Researcher: How does a nanobody cover an exposed hydrophobic patch while also accommodating the arginines around it? That is the problem at this site on human IMP3, a U3 small nucleolar ribonucleoprotein protein.

The target sequence: MVRKLKFHEQKLLKQVDFLNWEVTDHNLHELRVLRRYRLQRREDYTRYNQLSRAVRELARRLRDLPERDQFRVRASAALLDKLYALGLVPTRGSLELCDFVTASSFCRRRLPTVLLKLRMAQHLQAAVAFVEQGHVRVGPDVVTDPAFLVTRSMEDFVTWVDSSKIKRHVLEYNEERDDFDLEA

The starting binder: QWQLVESGGGLVQAGGSLRLSCTASGFTIDDHNFAWYRQTAGNEREWVAFIESDGEADYAKSVKGRFTISRDNAKNTVYLQMNSLKPEDTAVYYCATESYSRGGYLQIHWGQGTPVTVSS

Modelled complex:
Amino acid sequence: MVRKLKFHEQKLLKQVDFLNWEVTDHNLHELRVLRRYRLQRREDYTRYNQLSRAVRELARRLRDLPERDQFRVRASAALLDKLYALGLVPTRGSLELCDFVTASSFCRRRLPTVLLKLRMAQHLQAAVAFVEQGHVRVGPDVVTDPAFLVTRSMEDFVTWVDSSKIKRHVLEYNEERDDFDLEA
Amino acid sequence: QWQLVESGGGLVQAGGSLRLSCTASGFTIDDHNFAWYRQTAGNEREWVAFIESDGEADYAKSVKGRFTISRDNAKNTVYLQMNSLKPEDTAVYYCATESYSRGGYLQIHWGQGTPVTVSS
Repeated sequence: MVRKLKFHEQKLLKQVDFLNWEVTDHNLHELRVLRRYRLQRREDYTRYNQLSRAVRELARRLRDLPERDQFRVRASAALLDKLYALGLVPTRGSLELCDFVTASSFCRRRLPTVLLKLRMAQHLQAAVAFVEQGHVRVGPDVVTDPAFLVTRSMEDFVTWVDSSKIKRHVLEYNEERDDFDLEA
Repeated sequence: QWQLVESGGGLVQAGGSLRLSCTASGFTIDDHNFAWYRQTAGNEREWVAFIESDGEADYAKSVKGRFTISRDNAKNTVYLQMNSLKPEDTAVYYCATESYSRGGYLQIHWGQGTPVTVSS
């Protein structure tokens, strides 16, 4: 830390620190996302939408500061590190990446969606079922909540519980498929 | 190949209006979000407006009330209607959209830009 932060800069940094994944109240929203990503609860979409708007607003407020401002540099780094770790942005390169963080970005980090990405399930409905039935673990822990958000680092540790029947069936199916395919 | 082509820029008097178009080719815009940015010489690119795939829009404070972003999925085009133009709006305007790679990571696609000059 090169210099002491002014009061308004400390307030903005606290906003970066308080970005959290808490689910909040319902809003009117587009059912297309719910159907596409097989969200069980409409409030999850609302929470992701609120979070994505907060991310975009914070990034835009940070860009209102001079580019070389030490507070902007510090707060931008903290925000981008958080988003990168979750897999919402591809790099830590610039605040412009934050402008495209949307509810869909969060939905793509949900455990069942990651299972499709990893070719551990043939379609999203099956992936949700596998998660809810306790067939999937992240590292040492069995995760049954399909709303679980998989970080970039966790992605390498998403595996089957040592249930031979489910694991065997999925491996046989994946050998027959050439492409990852989300429902069109 | 994915491509964004901006058009509609030019020279206009202060107080005038322009409509910028961003036409996509190689993909359909139906499920994509779009943003407009602008850049002046020697400065970083400034966000102007954002529109979600469902049509919900948001604007930079400096253009709110004067600019309107819209989309026409049938024409595969996103628009920026710019009213009550000021000399400060002089910039090169870019449209941008996102996609997700095979690995599920966000990628940003940029157009080449269209210049707008507002004379006093």

Modeller: Binder A35, F50, E98, L106 and I108 surround target F100, while acidic residues in CDR2 pair with target R53, R56 and R60. Numbering is sequential along each chain, with no antibody scheme. All structures and outcomes here are predictions, with no affinity measurements behind them.

Researcher: What does T97M/Y100K do to the binder's CDR3?

Modeller: It is predicted to be severely damaging. Originally, binder T97 grazes target F100, while binder Y100 lies against target S105 and R108 and hydrogen bonds to the serine. The variant cannot be placed reliably, so repulsion between the lysine and target R108 is only a possible cause.

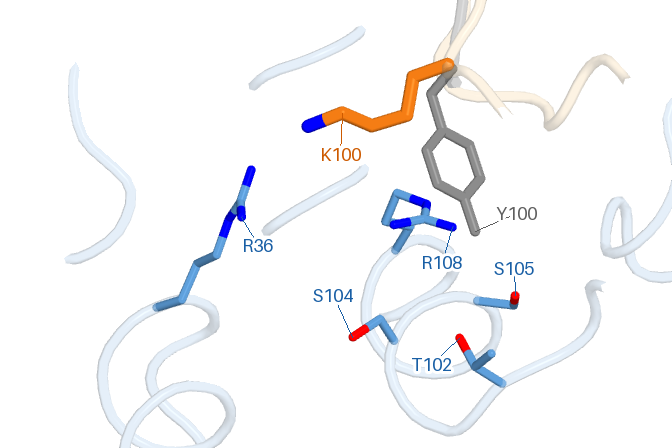
Binder Y100K near target S105 and R108, with the old side chain gray, the new one orange and target residues blue. Only one of the repeated predictions is pictured each time, with dashes for its possible hydrogen bonds; the text counts only contacts that most of the models share.

Researcher: And T97F/Y105Q, in the same loop?

Modeller: The calculation disfavors it. Binder F97 still only grazes target F100, and position 105 exchanges faint contact with target K117 and R152 for packing against P90. Elsewhere, binder D31 loses its salt bridge to target R32 and approaches the like-charged D179. Either edit could be responsible.

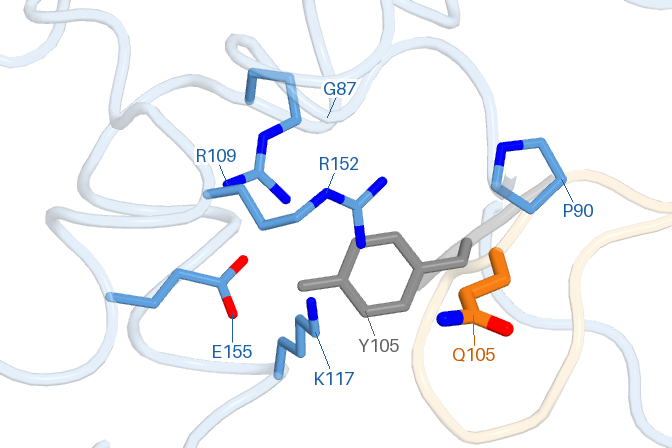
Binder Y105Q beside target P90, K117 and R152.

Researcher: What about Y100W alone?

Modeller: That is predicted to be damaging. Tryptophan keeps the packing against target S105 and R108 but loses the hydrogen bond, and salt bridges to target R32 and R53 disappear. The larger ring may shift the binder's seating.

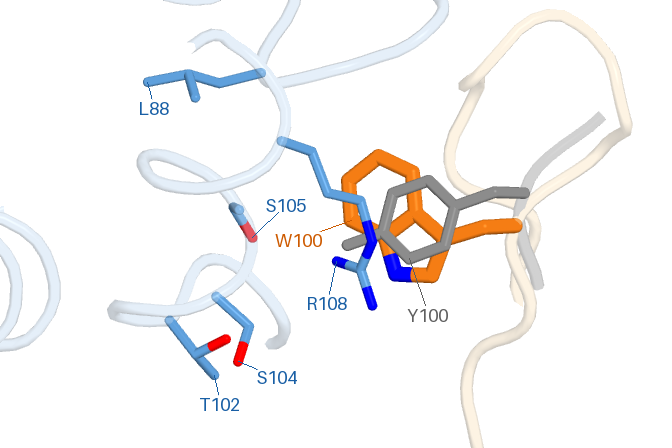
Binder Y100W beside target S105 and R108.

Researcher: How does Y100D/I108L fare?

Modeller: It is disfavored, so the start remains the working design. Binder D100 forms salt bridges with target R36 and R108 but leaves S105, while binder L108 covers target L97 and F100 as isoleucine does. Charge pairing may be a poor substitute for the tyrosine, though the leucine could share the blame.

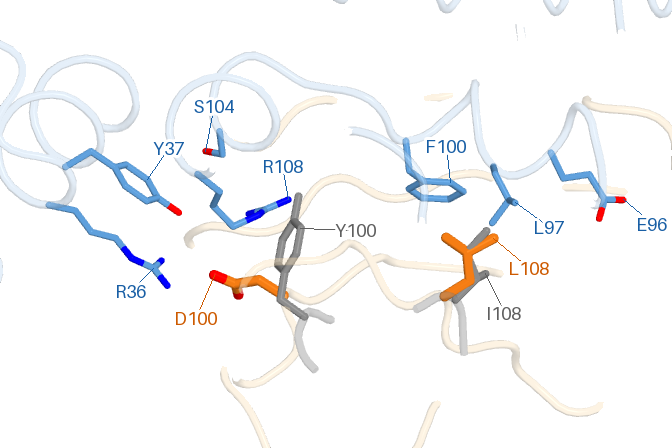
Binder Y100D/I108L with target R36, L97, F100 and R108.

Researcher: What happens with R102D/Y105E, also in CDR3?

Modeller: This pair is predicted to be advantageous and enters the working design. Where the tyrosine only skims target K117 and R152, binder E105 forms a salt bridge with R152 and rests against P90. Binder position 102 has no stable contact before or after. Both the new bridge and a more negative loop may suit this basic surface.

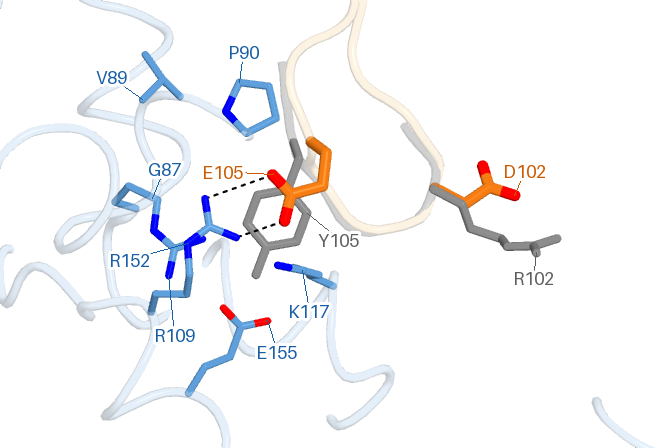
Binder R102D/Y105E with target P90, K117 and R152.

Researcher: And shortening a CDR3 acid with E98D?

Modeller: The calculation favors it, and it is carried forward. Both side chains lie against target F100, and binder E52 loses its salt bridge to target R53, so the contacts do not explain the gain. Perhaps the shorter acid fits more easily beside the ring.

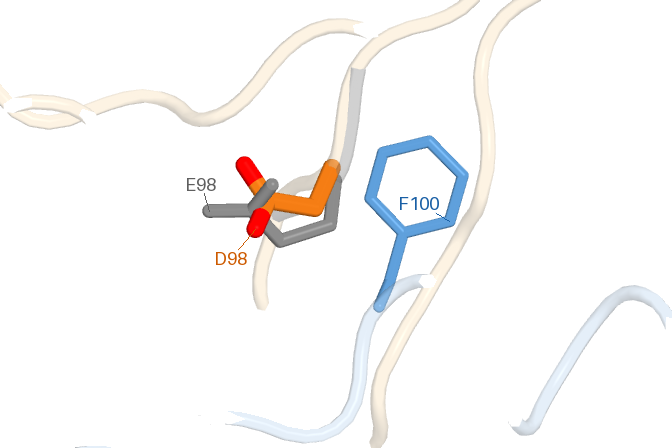
Binder E98D beside target F100.

Researcher: In CDR2, what does D54N/D58E do?

Modeller: It is slightly favored, and both edits join the working design. Binder position 54 stays against target H29. Binder E58 keeps the aspartate's salt bridge to target R60 and adds one to R56, plausibly because the extra methylene lets it reach both.

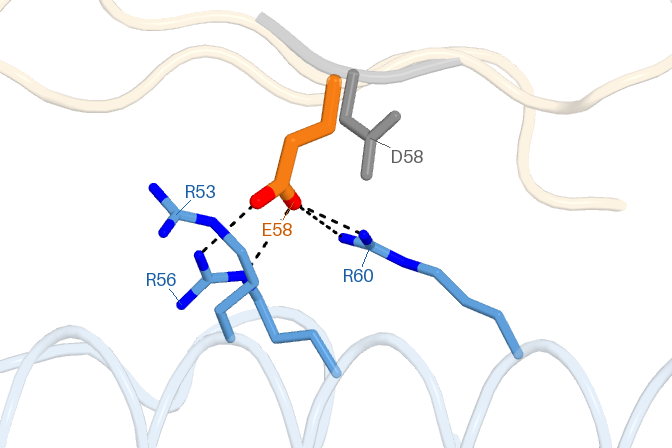
Binder D58E with target R53, R56 and R60.

Researcher: What about F34L in CDR1?

Modeller: It is predicted to be tolerated, without benefit, and is not kept. Either residue only brushes target F100. The hydrogen bond from binder Y100 to target S105 disappears, which suggests that this bond alone does not account for the tyrosine's value.

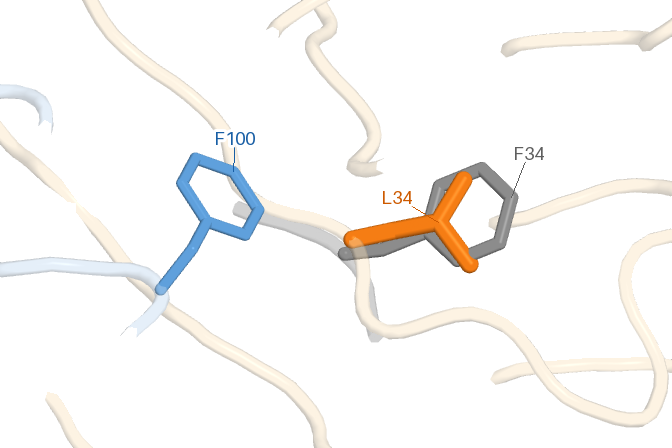
Binder F34L near target F100.

Researcher: How does E52L in CDR2 compare?

Modeller: The prediction is essentially unchanged, and E52 stays. Leucine gives up the salt bridge to target R56 and leans on T102 instead. New contacts elsewhere, including a bridge from binder D31 to target R32, may compensate.

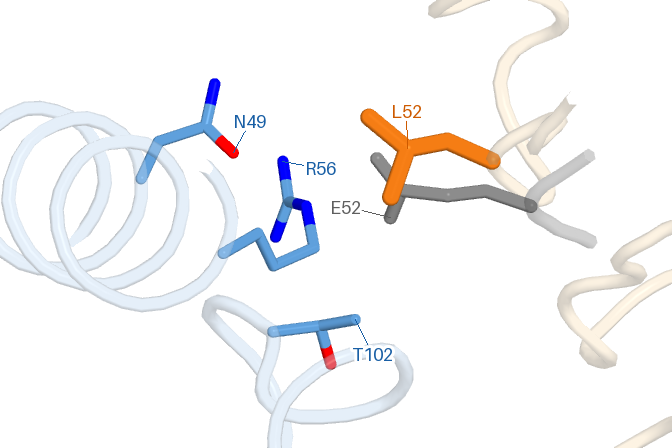
Binder E52L with target R56 and T102.

Researcher: Back in CDR3, what comes of D98N/E105D?

Modeller: The calculation strongly disfavors it. Binder N98 still meets target F100, and binder D105 retains target P90 and the R152 bridge, so the local contacts explain little. Elsewhere, binder R45 loses a salt bridge to target E96, and binder F50 comes off target F100. Removing one charge or shortening the other side chain may displace the binder, but this trial cannot say which.

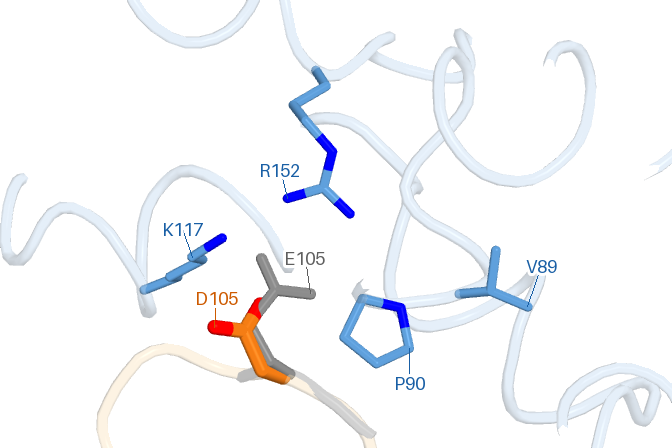
Binder E105D beside target P90 and R152.

Researcher: And larger rings in that loop, with Y100W/L106F?

Modeller: They are predicted to be slightly damaging. Binder W100 stays against target R108 without the S105 hydrogen bond, while binder F106 adds target L97 to the leucine's contacts with P90 and F100. Binder E105, however, loses both target P90 and R152, so the added bulk may disturb the loop.

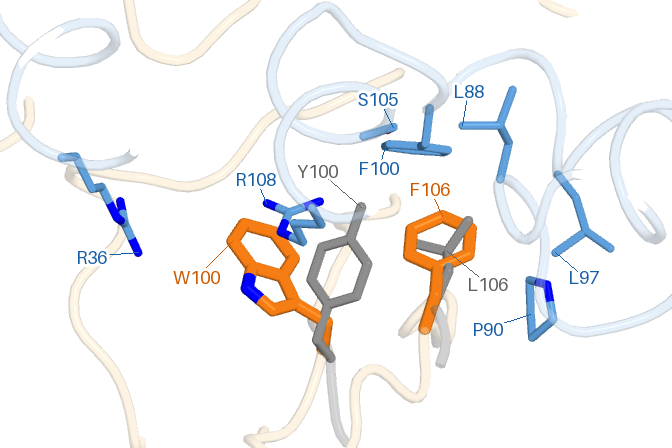
Binder Y100W/L106F with target P90, L97, F100 and R108.

Researcher: What does E56Y/L106M give?

Modeller: It comes out about level and is not adopted. In CDR2, binder Y56 settles against target R53, which the glutamate hardly reaches in the working design. Binder M106 covers target P90 and F100 as leucine does, suggesting that a flexible hydrophobic side chain can serve the same role.

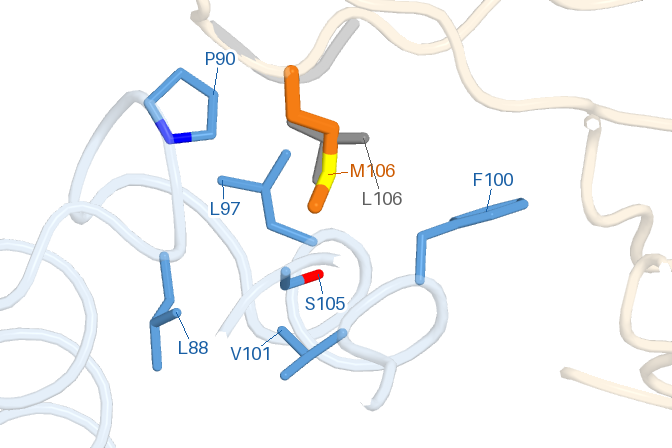
Binder L106M beside target P90 and F100.

Researcher: How about E52Q/N54D?

Modeller: The calculation is indifferent, so the working design stands. Binder Q52 trades the target R56 salt bridge for glancing contact with N49, R56 and T102, while binder D54 remains against target H29. Since restoring aspartate has no evident cost here, D58E may explain the earlier slight gain, although neither trial isolates it.

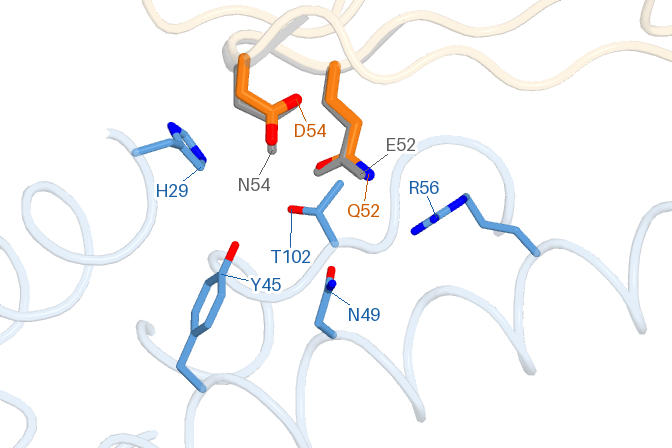
Binder E52Q/N54D with target H29, N49, R56 and T102.

Researcher: And E56Y by itself?

Modeller: It is predicted to be tolerated, with no advantage, and is left out. The ring again turns a marginal contact with target R53 into packing. Binder D31 gains a salt bridge to target R32 while binder E44 loses one to target R72, so the changes may cancel.

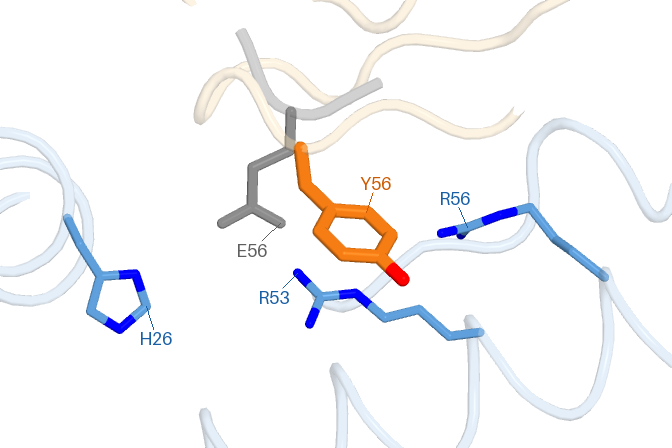
Binder E56Y with target H26, R53 and R56.

Researcher: What does Q107L do in CDR3?

Modeller: It makes no appreciable difference to the prediction and is not retained. Neither side chain holds a lasting contact with the target, so the added hydrophobic surface probably has nothing to cover.

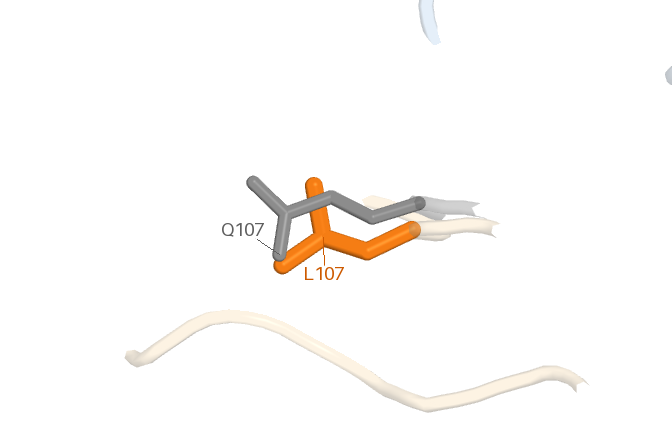
Binder Q107L, with no target residue near enough to draw.

Researcher: What about F34M/E105Y?

Modeller: That pair is neutral in the calculation and is not carried forward. Binder position 34 still just skirts target F100. Binder Y105 loses the salt bridge but lies against target P90 and R152 and hydrogen bonds to K117, R152 and E155. These contacts may replace the charge pair, so an acid seems optional there in this background.

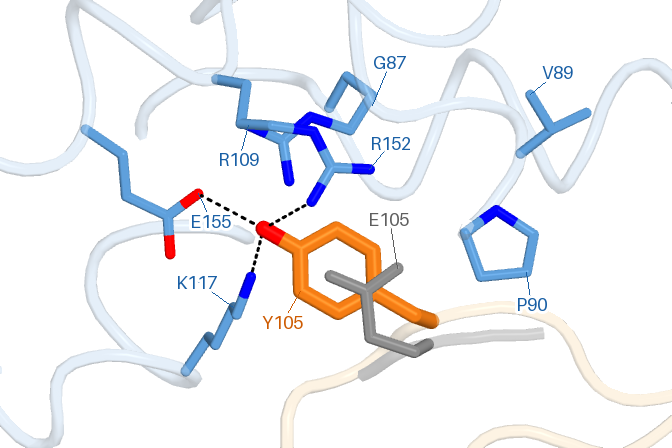
Binder E105Y with target P90, K117, R152 and E155.

Researcher: And F50Y/N54T in CDR2?

Modeller: It is slightly disfavored. Binder Y50 keeps the phenylalanine's contact with target R56 but loses F100, and binder position 54 moves from target H29 to H26. Binder L106 also leaves target P90. A hydroxyl may be unwelcome at the hydrophobic patch, though the threonine could contribute.

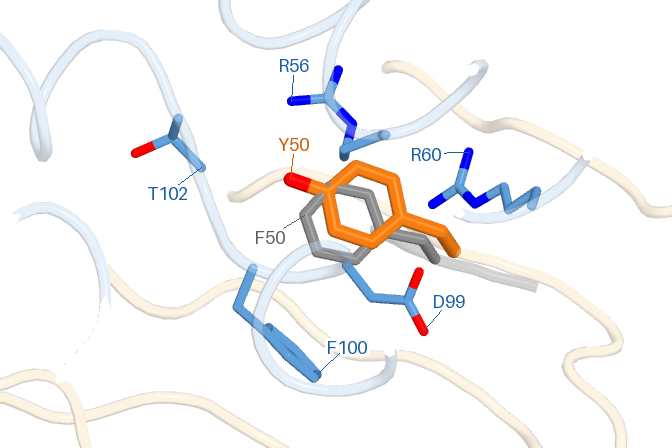
Binder F50Y beside target R56 and F100.

Researcher: Which design ranks highest overall?

Modeller: The one carrying D54N/D58E/E98D/R102D/Y105E. The calculation strongly favors it over the start, and its interface is predicted with confidence.

Its sequence: QWQLVESGGGLVQAGGSLRLSCTASGFTIDDHNFAWYRQTAGNEREWVAFIESNGEAEYAKSVKGRFTISRDNAKNTVYLQMNSLKPEDTAVYYCATDSYSDGGELQIHWGQGTPVTVSS

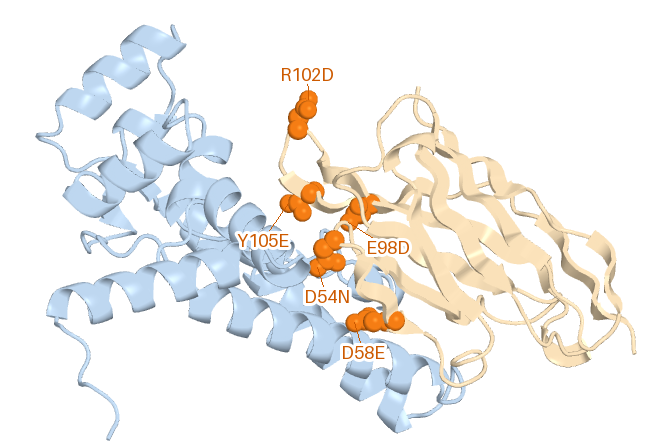
The final complex, with the target pale blue, the binder pale orange and side chains that differ from the start as orange spheres.

Researcher: So what does this target want from a binder?

Modeller: The predictions favor a largely hydrophobic center with acids around it. Binder A35, F50, L106 and I108 cover target F100, with the last two extending to P90 and L97, respectively. At binder position 98, aspartate is preferred to glutamate, the only gain traced to a single edit. Binder position 100 does best as tyrosine, against target S105 and R108.

Around that center, the favored design pairs binder E58 with target R56 and R60, and binder E105 with target R152, although tyrosine is tolerated at 105 alongside F34M. The framework contributes too, with binder Y37, R45 and W47 meeting target D99, E96 and R60, but no trial varies them. Binder positions 34, 52, 56 and 107 accept the substitutions tried.

The predictions argue against replacing binder Y100, and against combining D98N with E105D. More tentatively, because they appear only in paired edits, they discourage bulk at binder position 97 and a hydroxyl at 50. An added salt bridge is no guarantee of better predicted binding, so each edit needs judging by what happens across the whole interface.